# An antibody Fv against a Helicobacter dihydroneopterin aldolase/epimerase domain-containing protein

The binder covers two helical stretches and neighbouring glycine-rich loops of the target, a dihydroneopterin aldolase/epimerase domain-containing protein from an unclassified Helicobacter. This surface mixes charged side chains, hydrophobic patches and exposed backbone. Every structure and outcome below is computed, and none is measured.

Target sequence: MVFTLVIDSKLKAVIGILDSEAKPQALKLKAKIKYEYENTNKAYLNYASILRCIESRLEEGGYGLLEDALLDISRLLFIKYPSIKSLDLSLIKLEIIEGAKVGARLKIKNSELF

Starting Fv: VH: QVQLQQSGPGLVKPSGTLSLTCAVSGASKSIYYRESWVRQSPGRGLEWIGGINHYGKTFYSPSLKSRVTMSVDQPKNQFSLHLTSVTAADTAVYYCARDVFGVIYWGQGTLVTVSS VL: DIQLTQSPSSLSVSVGDRVTITCRASQAINFFLAWYQQKPGKAPKLLLYAADIPASGVPSRFSGSGSGTDFTLTISSLQPEDFATYYCQHDPRVSFFGGGTKVEIK

Computed backbone of the complex, before any changes:
Amino acid sequence: MVFTLVIDSKLKAVIGILDSEAKPQALKLKAKIKYEYENTNKAYLNYASILRCIESRLEEGGYGLLEDALLDISRLLFIKYPSIKSLDLSLIKLEIIEGAKVGARLKIKNSELF
Amino acid sequence: QVQLQQSGPGLVKPSGTLSLTCAVSGASKSIYYRESWVRQSPGRGLEWIGGINHYGKTFYSPSLKSRVTMSVDQPKNQFSLHLTSVTAADTAVYYCARDVFGVIYWGQGTLVTVSS
Amino acid sequence: DIQLTQSPSSLSVSVGDRVTITCRASQAINFFLAWYQQKPGKAPKLLLYAADIPASGVPSRFSGSGSGTDFTLTISSLQPEDFATYYCQHDPRVSFFGGGTKVEIK
């Protein structure tokens, strides 16, 4: 049976190619993660582990474009959590443009990345 | 196939500048990647020197940060290492590397000796 | 800054032995740890990334475990080609290597 894990989180990371982006900026993470649920530990998704994985990778990755961050994080999630079938991830810059929130969204299946 | 070819002098005088270049062939330009330099001194382990991503953003080892510069020459598909004010402690085999989503390609290694 | 402490610094073992190498991080690094094999005169070779995921072409006798601060590389049955030095690495924006573990023939 396929369920969707839903994450909506605010975080900070150094990301971007502009000089103004050299310090951590506020980001909104939105995720919908489709996964196969079974009565085994291998089918279980630990919500806190996945969120920490995404946050840690963003903090440490030194990404320029949001698209690169989304691709790298998606690859890592598919590898670490084999029960994941598809990812729908959004990263939104909250403060880079006054009056606007701008971001990127990646919707991808494991087969499309590997 | 992606290949990394290192070049640069194998002997540098004390207080001089160590300069190495790594030429990358067979790589796609559109893929996110990180390029790095790693060294290994005699009788010691691996030491990461620094990295540069395809946007040109640099990250350096805290212990070397004051003396190290990395740069990219995108038309030539090359990246370079400069380490200033060298001493005998900087004598090592230097490796360049390119990381493409966890697939790592290495240069052949260059022994650089700091000696009068 | 993160420091990685490997132990032991060297091992003297025989073909067929089970080998266990540990790496301890000075602070929690989730599962962002890689393992490398290096033979004399050669560049390092990636064995495992994300603590327990084998790189392409790596034999199944190599396995990894751990998260947070404590990580382990295991070789289930050592082969003659496995005599080498093994390094752990934390691979974020600023990277750090462990001190290495030399695996030698007994």
């Amino acid at each position: 049976m396929v369920f969707t894990l839903v994450i909506d989180s605010k975080l900070k990371a150094v990301i971007g190619i502009l000089d103004s982006e050299a310090k951590p900026q506020a980001l909104k993470l939105k995720a919908k993660i489709k996964y196969e649920y079974e009565n085994t530990n291998k089918a279980y998704l630990n919500y806190a582990s996945i969120l920490r994985c995404i946050e840690s990778r963003l903090e440490e990755g030194g990404y320029g474009l949001l698209e690169d961050a989304l691709l790298d994080i998606s690859r890592l999630l598919f590898i670490k959590y084999p029960s994941i079938k598809s990812l729908d991830l959004s990263l939104i810059k909250l403060e880079i443009i006054e009056g606007a929130k701008v971001g990127a969204r990646l919707k991808i299946k494991n087969s499309e990345l590997f | 196939q992606v290949q990394l070819q290192q070049s640069g002098p194998g002997l540098v005088k004390p207080s001089g500048t160590l300069s190495l270049t790594c030429a990358v062939s067979g790589a796609s330009k559109s893929i996110y990647y990180r390029e790095s330099w790693v060294r290994q001194s005699p009788g010691r382990g691996l030491e990461w020197i620094g990295g540069i991503n395809h946007y040109g953003k640099t990250f350096y080892s805290p212990s070397l940060k004051s003396r190290v510069t990395m740069s990219v020459d995108q038309p030539k598909n090359q990246f370079s290492l400069h380490l200033t004010s060298v001493t005998a402690a900087d004598t090592a085999v230097y490796y360049c590397a390119r990381d493409v989503f966890g697939v790592i390609y290495w240069g052949q290694g260059t022994l650089v000796t700091v000696s009068s | 800054d993160i420091q990685l402490t490997q132990s032991p610094s060297s091992l003297s073992v025989s073909v067929g032995d089970r080998v266990t190498i540990t790496c301890r991080a000075s602070q929690a690094i989730n599962f962002f740890l890689a393992w490398y094999q290096q033979k004399p005169g050669k560049a390092p070779k990636l064995l495992l990334y994300a603590a327990d995921i084998p790189a392409s072409g790596v034999p199944s006798r190599f396995s990894g475990s751990g998260s947070g601060t404590d990580f382990t590389l295991t070789i289930s049955s050592l082969q003659p080609e496995d005599f080498a030095t093994y390094y752990c690495q934390h691979d974020p924006r600023v990277s750090f290597f462990g001190g290495g573990t030399k695996v030698e023939i007994k």

Numbering runs sequentially along each chain, without a standard antibody scheme.

## Step 1

Heavy-chain p.Phe59Tyr adds a hydroxyl to a CDR-H2 ring that has no steady hold on the target. Predicted binding is reduced, and the starting design stays. The variant cannot be placed reliably, and the contacts do not explain why.

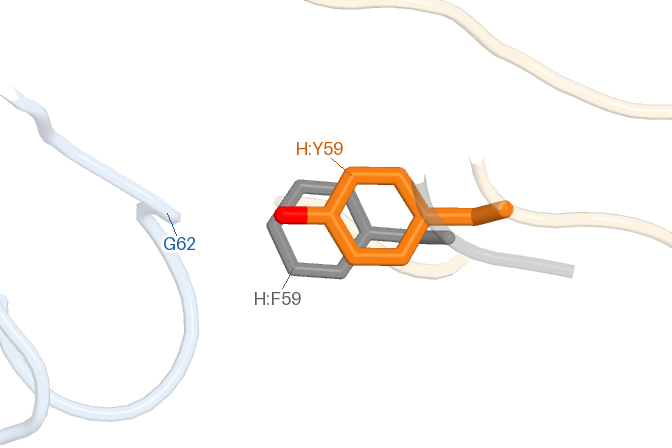
Heavy-chain p.Phe59Tyr near target Gly62, with the old side chain gray, the new one orange and the target blue. The close-ups each come from a single predicted structure, whose polar contacts are dashed; some don't hold up in repeat predictions, and the text doesn't count them.

## Step 2

Heavy-chain p.Asn53Gln lengthens a CDR-H2 amide that hydrogen-bonds to the backbone of target Gly62. The result is a large predicted gain, and this becomes the best design so far.

Gln53 bonds to the backbone of both target Gly62 and Gly64. Heavy-chain Lys57 gains a bond to target Gly16, while heavy-chain Tyr55 trades bonds to target Leu65 and Asp68 for one to Gly64. Glycine leaves backbone accessible, and the extra methylene probably lets the amide reach more of it.

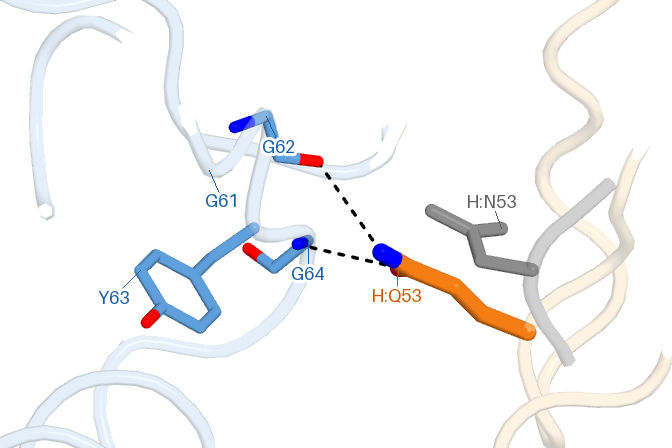
Heavy-chain p.Asn53Gln beside target Gly61, Gly62, Tyr63 and Gly64.

## Step 3

Light-chain p.Phe31Asp replaces a CDR-L1 ring lying against target Cys53 and Lys80. The variant is predicted to bind far worse, with no dependable pose. A short carboxylate probably cannot replace the ring's cover over cysteine and the lysine's hydrocarbon stem.

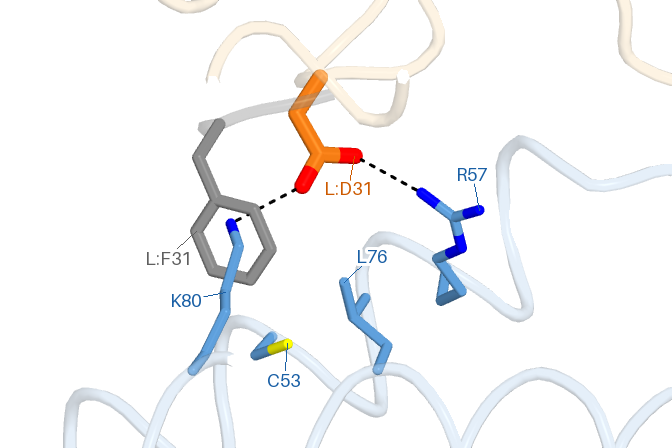
Light-chain p.Phe31Asp with target Cys53, Arg57, Leu76 and Lys80.

## Step 4

Heavy-chain p.Lys57Asn/p.Phe59Pro accompanies light-chain p.Ala28Val/p.Asp91Gly. In that order, the old residues bond to target Gly16's backbone, rest on Gly62, and graze Glu60 and Arg57. The combination comes out far behind in the prediction.

None of the replacements keeps a steady contact, and heavy-chain His54 loses target Asp68. Proline may distort CDR-H2, but no swap can be singled out.

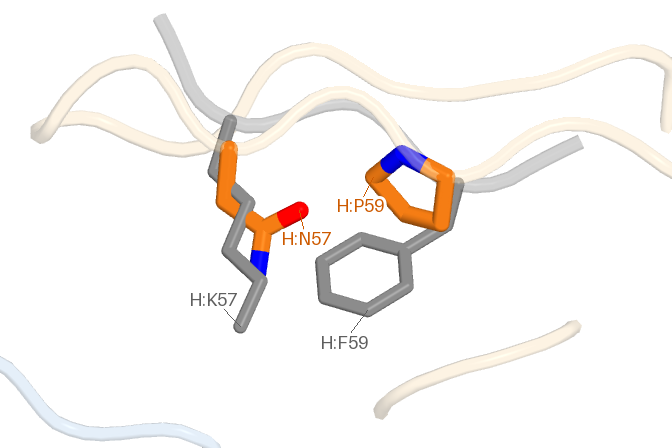
Heavy-chain p.Lys57Asn/p.Phe59Pro, with the old binder laid onto the new pose and no target residue close enough to draw.

## Step 5

Light-chain p.Asp91Glu extends a CDR-L3 acid that only brushes target Arg57. Predicted binding is essentially unchanged, so Asp91 stays. Glutamate makes the same glancing contact, suggesting that extra reach offers little here.

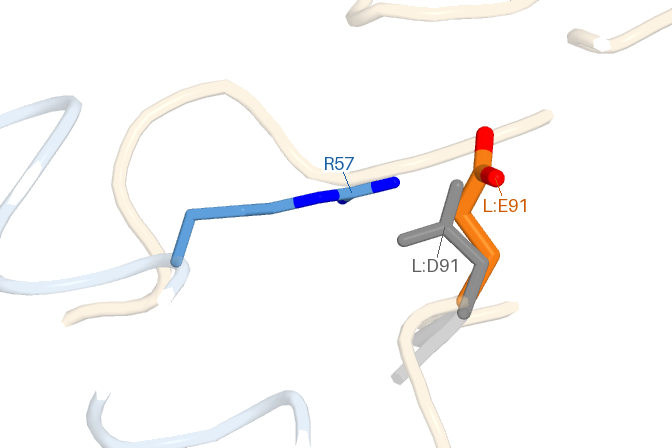
Light-chain p.Asp91Glu beside target Arg57.

## Step 6

Light-chain p.Asp91Asn removes the charge from that same residue near target Arg57. The prediction is again about level, and the swap is not kept. Asparagine makes no steady contact, so the charge apparently contributes little in this design.

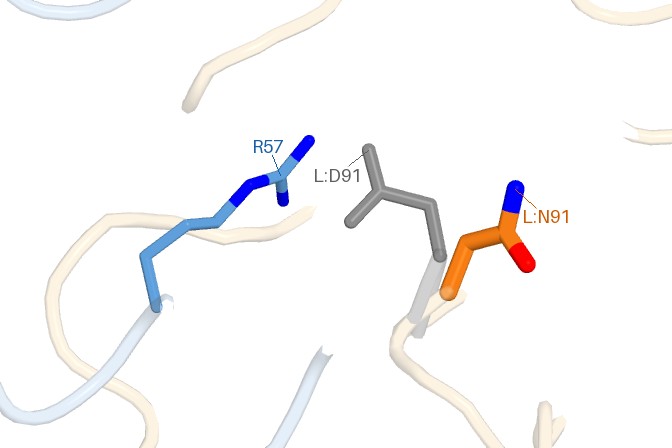
Light-chain p.Asp91Asn beside target Arg57.

## Step 7

Light-chain p.Phe32Leu exchanges a CDR-L1 ring that sits against target Cys53, Ser56 and Arg57. A large predicted loss follows. Leucine keeps the latter two contacts but misses Cys53. A broad, flat ring may fit this helix face, with its arginine, better than a smaller branched chain.

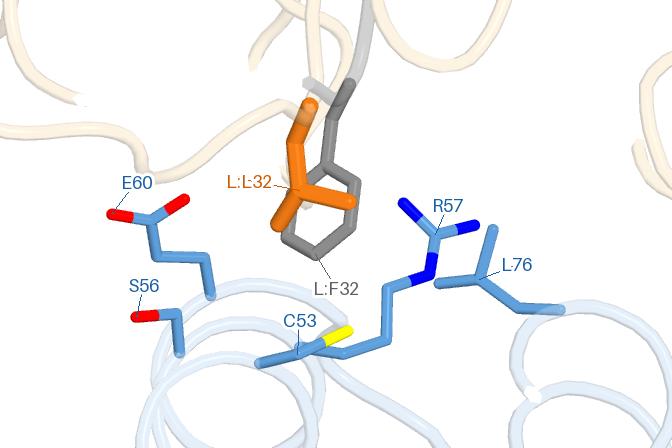
Light-chain p.Phe32Leu with target Cys53, Ser56, Arg57, Glu60 and Leu76.

## Step 8

Heavy-chain p.Arg34Gln joins light-chain p.Asn30Arg/p.Phe32Met/p.Arg93Asn. Heavy-chain Arg34 lies near the like charge of target Arg57. Light-chain Asn30 skims the target helix around Cys53, Phe32 presses on it, and Arg93 covers target Gly61 and Gly62.

Predicted binding is greatly reduced, and no reliable pose emerges. Any benefit from easing the repulsion may be masked by the other swaps.

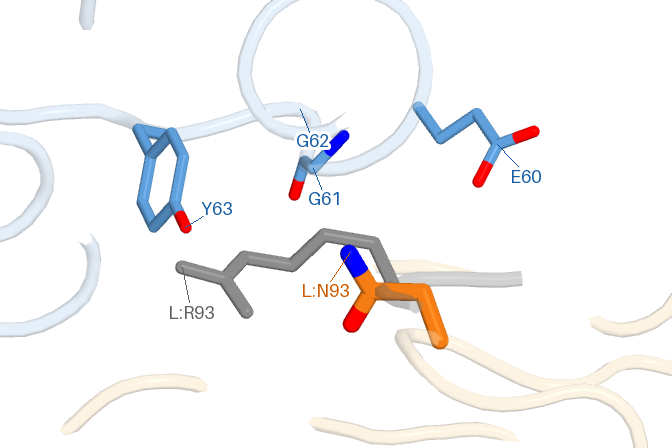
Light-chain p.Arg93Asn, laid onto the earlier pose, with target Glu60, Gly61, Gly62 and Tyr63.

## Step 9

Light-chain p.Asp52Gln neutralizes a CDR-L2 acid that forms a salt bridge with target Lys80. The design falls far behind in the prediction, and its placement becomes uncertain. Glutamine can hydrogen-bond but cannot balance the lysine's charge, which is the likely cost.

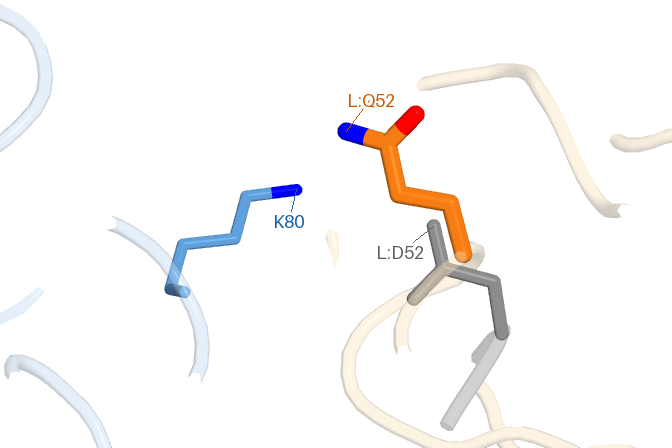
Light-chain p.Asp52Gln beside target Lys80.

## Step 10

Heavy-chain p.Phe59Leu/p.Phe101Met comes with light-chain p.Phe31Met/p.Pro92Glu. Heavy-chain Phe59 rests on target Gly62, and Phe101 on Leu71 and Arg75. Light-chain Phe31 covers target Cys53 and Lys80, and Pro92 meets Glu60.

The prediction shows a large loss, without a trustworthy pose. Removing three rings and placing an acid near target Glu60 could each contribute.

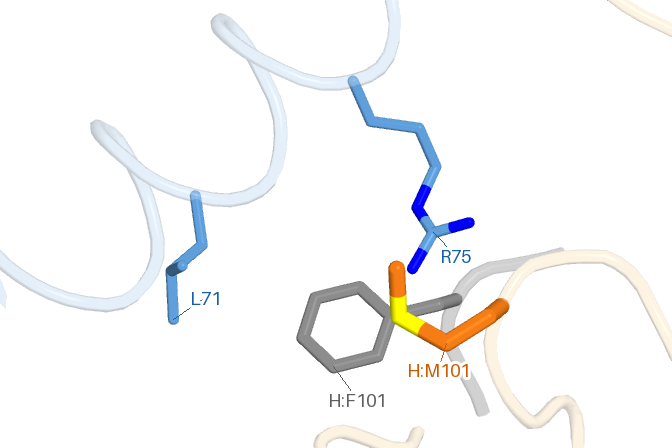
Heavy-chain p.Phe101Met, laid onto the earlier pose, with target Leu71 and Arg75.

## Step 11

Heavy-chain p.Lys57Arg is combined with light-chain p.Phe31Asp/p.Phe32Tyr/p.Asp52Asn. The lysine bonds to target Gly16's backbone, the rings share target Cys53, and the acid pairs with target Lys80.

This design is predicted to bind much worse and cannot be positioned with confidence. Light-chain p.Phe31Asp is costly even alone, so little can be inferred about its companions.

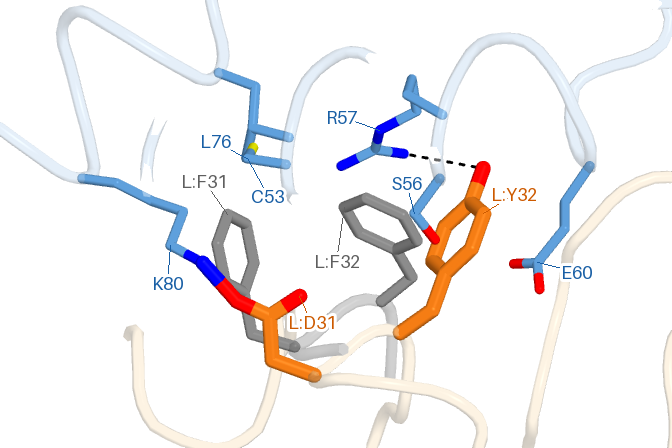
Light-chain p.Phe31Asp/p.Phe32Tyr with target Cys53, Ser56, Arg57, Glu60, Leu76 and Lys80.

## Step 12

Heavy-chain p.Ile31Val/p.Tyr32Asn/p.Tyr55Gln accompanies light-chain p.Pro92Ala. Heavy-chain Ile31 has no steady contact, Tyr32 leans on target Asp68, and Tyr55 lies against target Ile17 and Gly64, bonding to the latter's backbone. Light-chain Pro92 touches target Glu60.

Predicted binding is improved, and all four swaps enter the best design so far.

Heavy-chain Asn32 keeps target Asp68 and adds a hydrogen bond to Arg75, while heavy-chain Val31 and Gln55 make only faint contacts. Light-chain Ala92 retains target Glu60. Heavy-chain Gln53 now meets target Tyr63, and heavy-chain Lys57 adds bonds to the backbone of target Gly62 and Tyr63. Smaller side chains may let the loops settle closer, though credit belongs to the set.

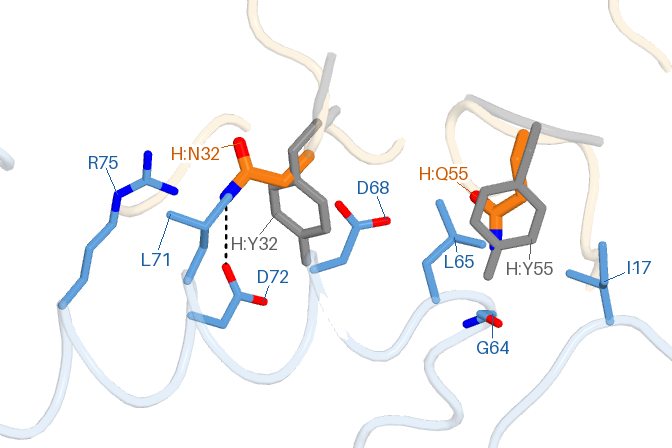
Heavy-chain p.Tyr32Asn/p.Tyr55Gln with target Ile17, Gly64, Leu65, Asp68 and Arg75.

## Step 13

Heavy-chain p.Asn32Tyr/p.Lys57Arg joins light-chain p.Phe32Pro/p.Arg93Asp. Heavy-chain Asn32 holds target Asp68 and Arg75, and Lys57 bonds to target loop backbone. Light-chain Phe32 covers target Ser56 and Arg57, and Arg93 runs along target Glu59 to Gly62.

The predicted loss is large, with no credible pose. Losing the ring and bringing aspartate toward two target glutamates are plausible causes, but cannot be separated.

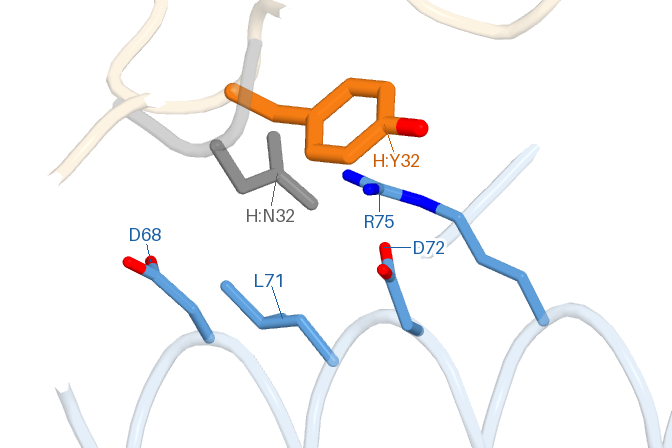
Heavy-chain p.Asn32Tyr, laid onto the earlier pose, with target Asp68, Leu71, Asp72 and Arg75.

## Step 14

Light-chain p.Pro54Leu alters a CDR-L2 residue with no lasting target contact. Predicted binding holds about steady, and proline stays. Leucine also makes no steady contact, which probably explains the tolerance.

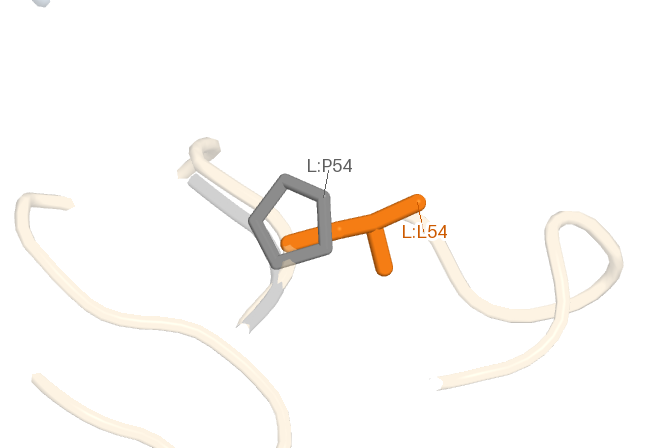
Light-chain p.Pro54Leu, with no target residue close enough to draw.

## Step 15

Light-chain p.Phe32Leu returns, in a design where the ring touches target Ser56 and Arg57 but no longer Cys53. It comes out behind in the prediction.

Leucine keeps both contacts and adds target Glu60, which also gains a salt bridge from light-chain Arg93. However, heavy-chain Asn32 loses its bond to target Arg75, and heavy-chain Gln53 leaves target Tyr63. The ring may help seat the whole Fv.

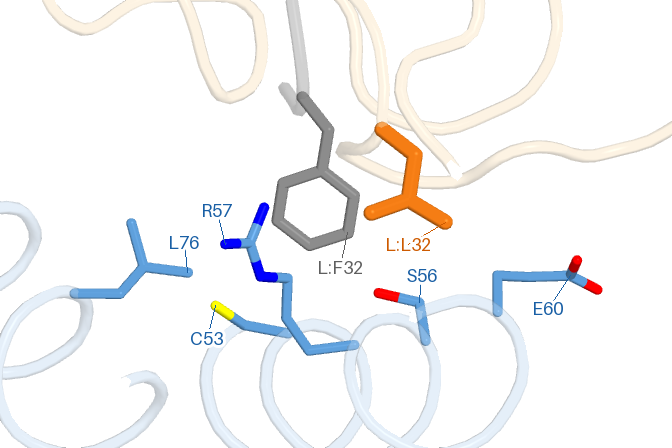
Light-chain p.Phe32Leu with target Cys53, Ser56, Arg57, Glu60 and Leu76.

## Step 16

Heavy-chain p.His54Leu/p.Ile104Val comes with light-chain p.Phe31Asp/p.Phe32Leu. Heavy-chain His54 hydrogen-bonds to target Asp68, while Ile104 has no steady contact. The light-chain rings cover target Cys53, Ser56, Arg57 and Lys80. Predicted binding drops sharply.

Neither new heavy-chain residue holds the target. Light-chain Leu32 meets target Arg57 and Glu60, and light-chain Asp31 forms a salt bridge with target Lys80. That new pair apparently cannot offset the lost rings and hydrogen bonds.

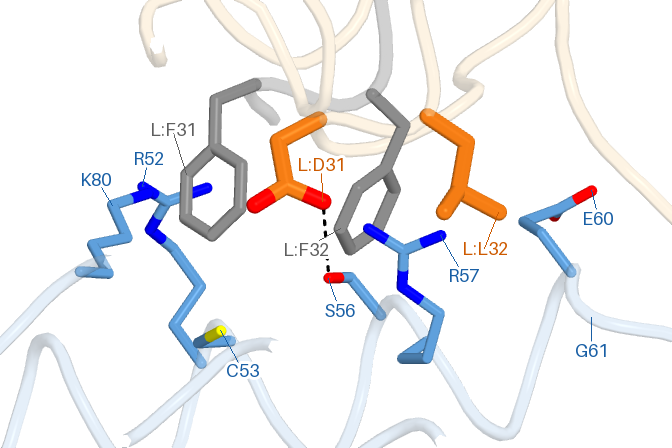
Light-chain p.Phe31Asp/p.Phe32Leu with target Cys53, Ser56, Arg57, Glu60 and Lys80.

## What this target wants from a binder

The best design overall comes from step 12 and carries heavy-chain p.Ile31Val/p.Tyr32Asn/p.Asn53Gln/p.Tyr55Gln and light-chain p.Pro92Ala. It is predicted to bind far better than the start, with moderate confidence in the modelled interface.

Final Fv: VH: QVQLQQSGPGLVKPSGTLSLTCAVSGASKSVNYRESWVRQSPGRGLEWIGGIQHQGKTFYSPSLKSRVTMSVDQPKNQFSLHLTSVTAADTAVYYCARDVFGVIYWGQGTLVTVSS VL: DIQLTQSPSSLSVSVGDRVTITCRASQAINFFLAWYQQKPGKAPKLLLYAADIPASGVPSRFSGSGSGTDFTLTISSLQPEDFATYYCQHDARVSFFGGGTKVEIK

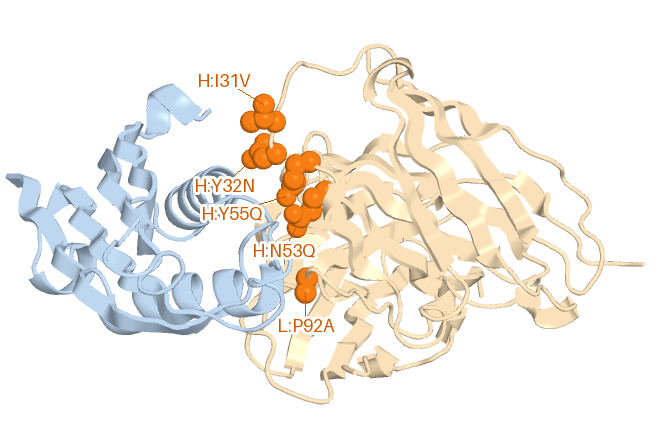
The final complex, with the target pale blue, the binder pale orange and side chains that differ from the start as orange spheres.

Along the target's glycine-rich loops, the predictions favor long polar side chains that reach backbone. Heavy-chain Gln53 has the clearest support, with Lys57 bonding alongside it. On the target helices, they favor phenylalanine at light-chain positions 31 and 32, and an acid at light-chain position 52 facing target Lys80.

Other contacts are modelled but never tested singly. Heavy-chain Asn32 and His54 offer polar partners to target Arg75 and Asp68, heavy-chain Phe101 and light-chain Ile53 cover the patch around target Ile79, and light-chain Arg93 lies along target Glu60. Light-chain Asp91 ends in a salt bridge with target Arg57, although its earlier single swaps barely move the prediction.

The predictions argue against trading the CDR-L1 rings for smaller or charged side chains, neutralizing light-chain Asp52, or putting tyrosine at heavy-chain position 59.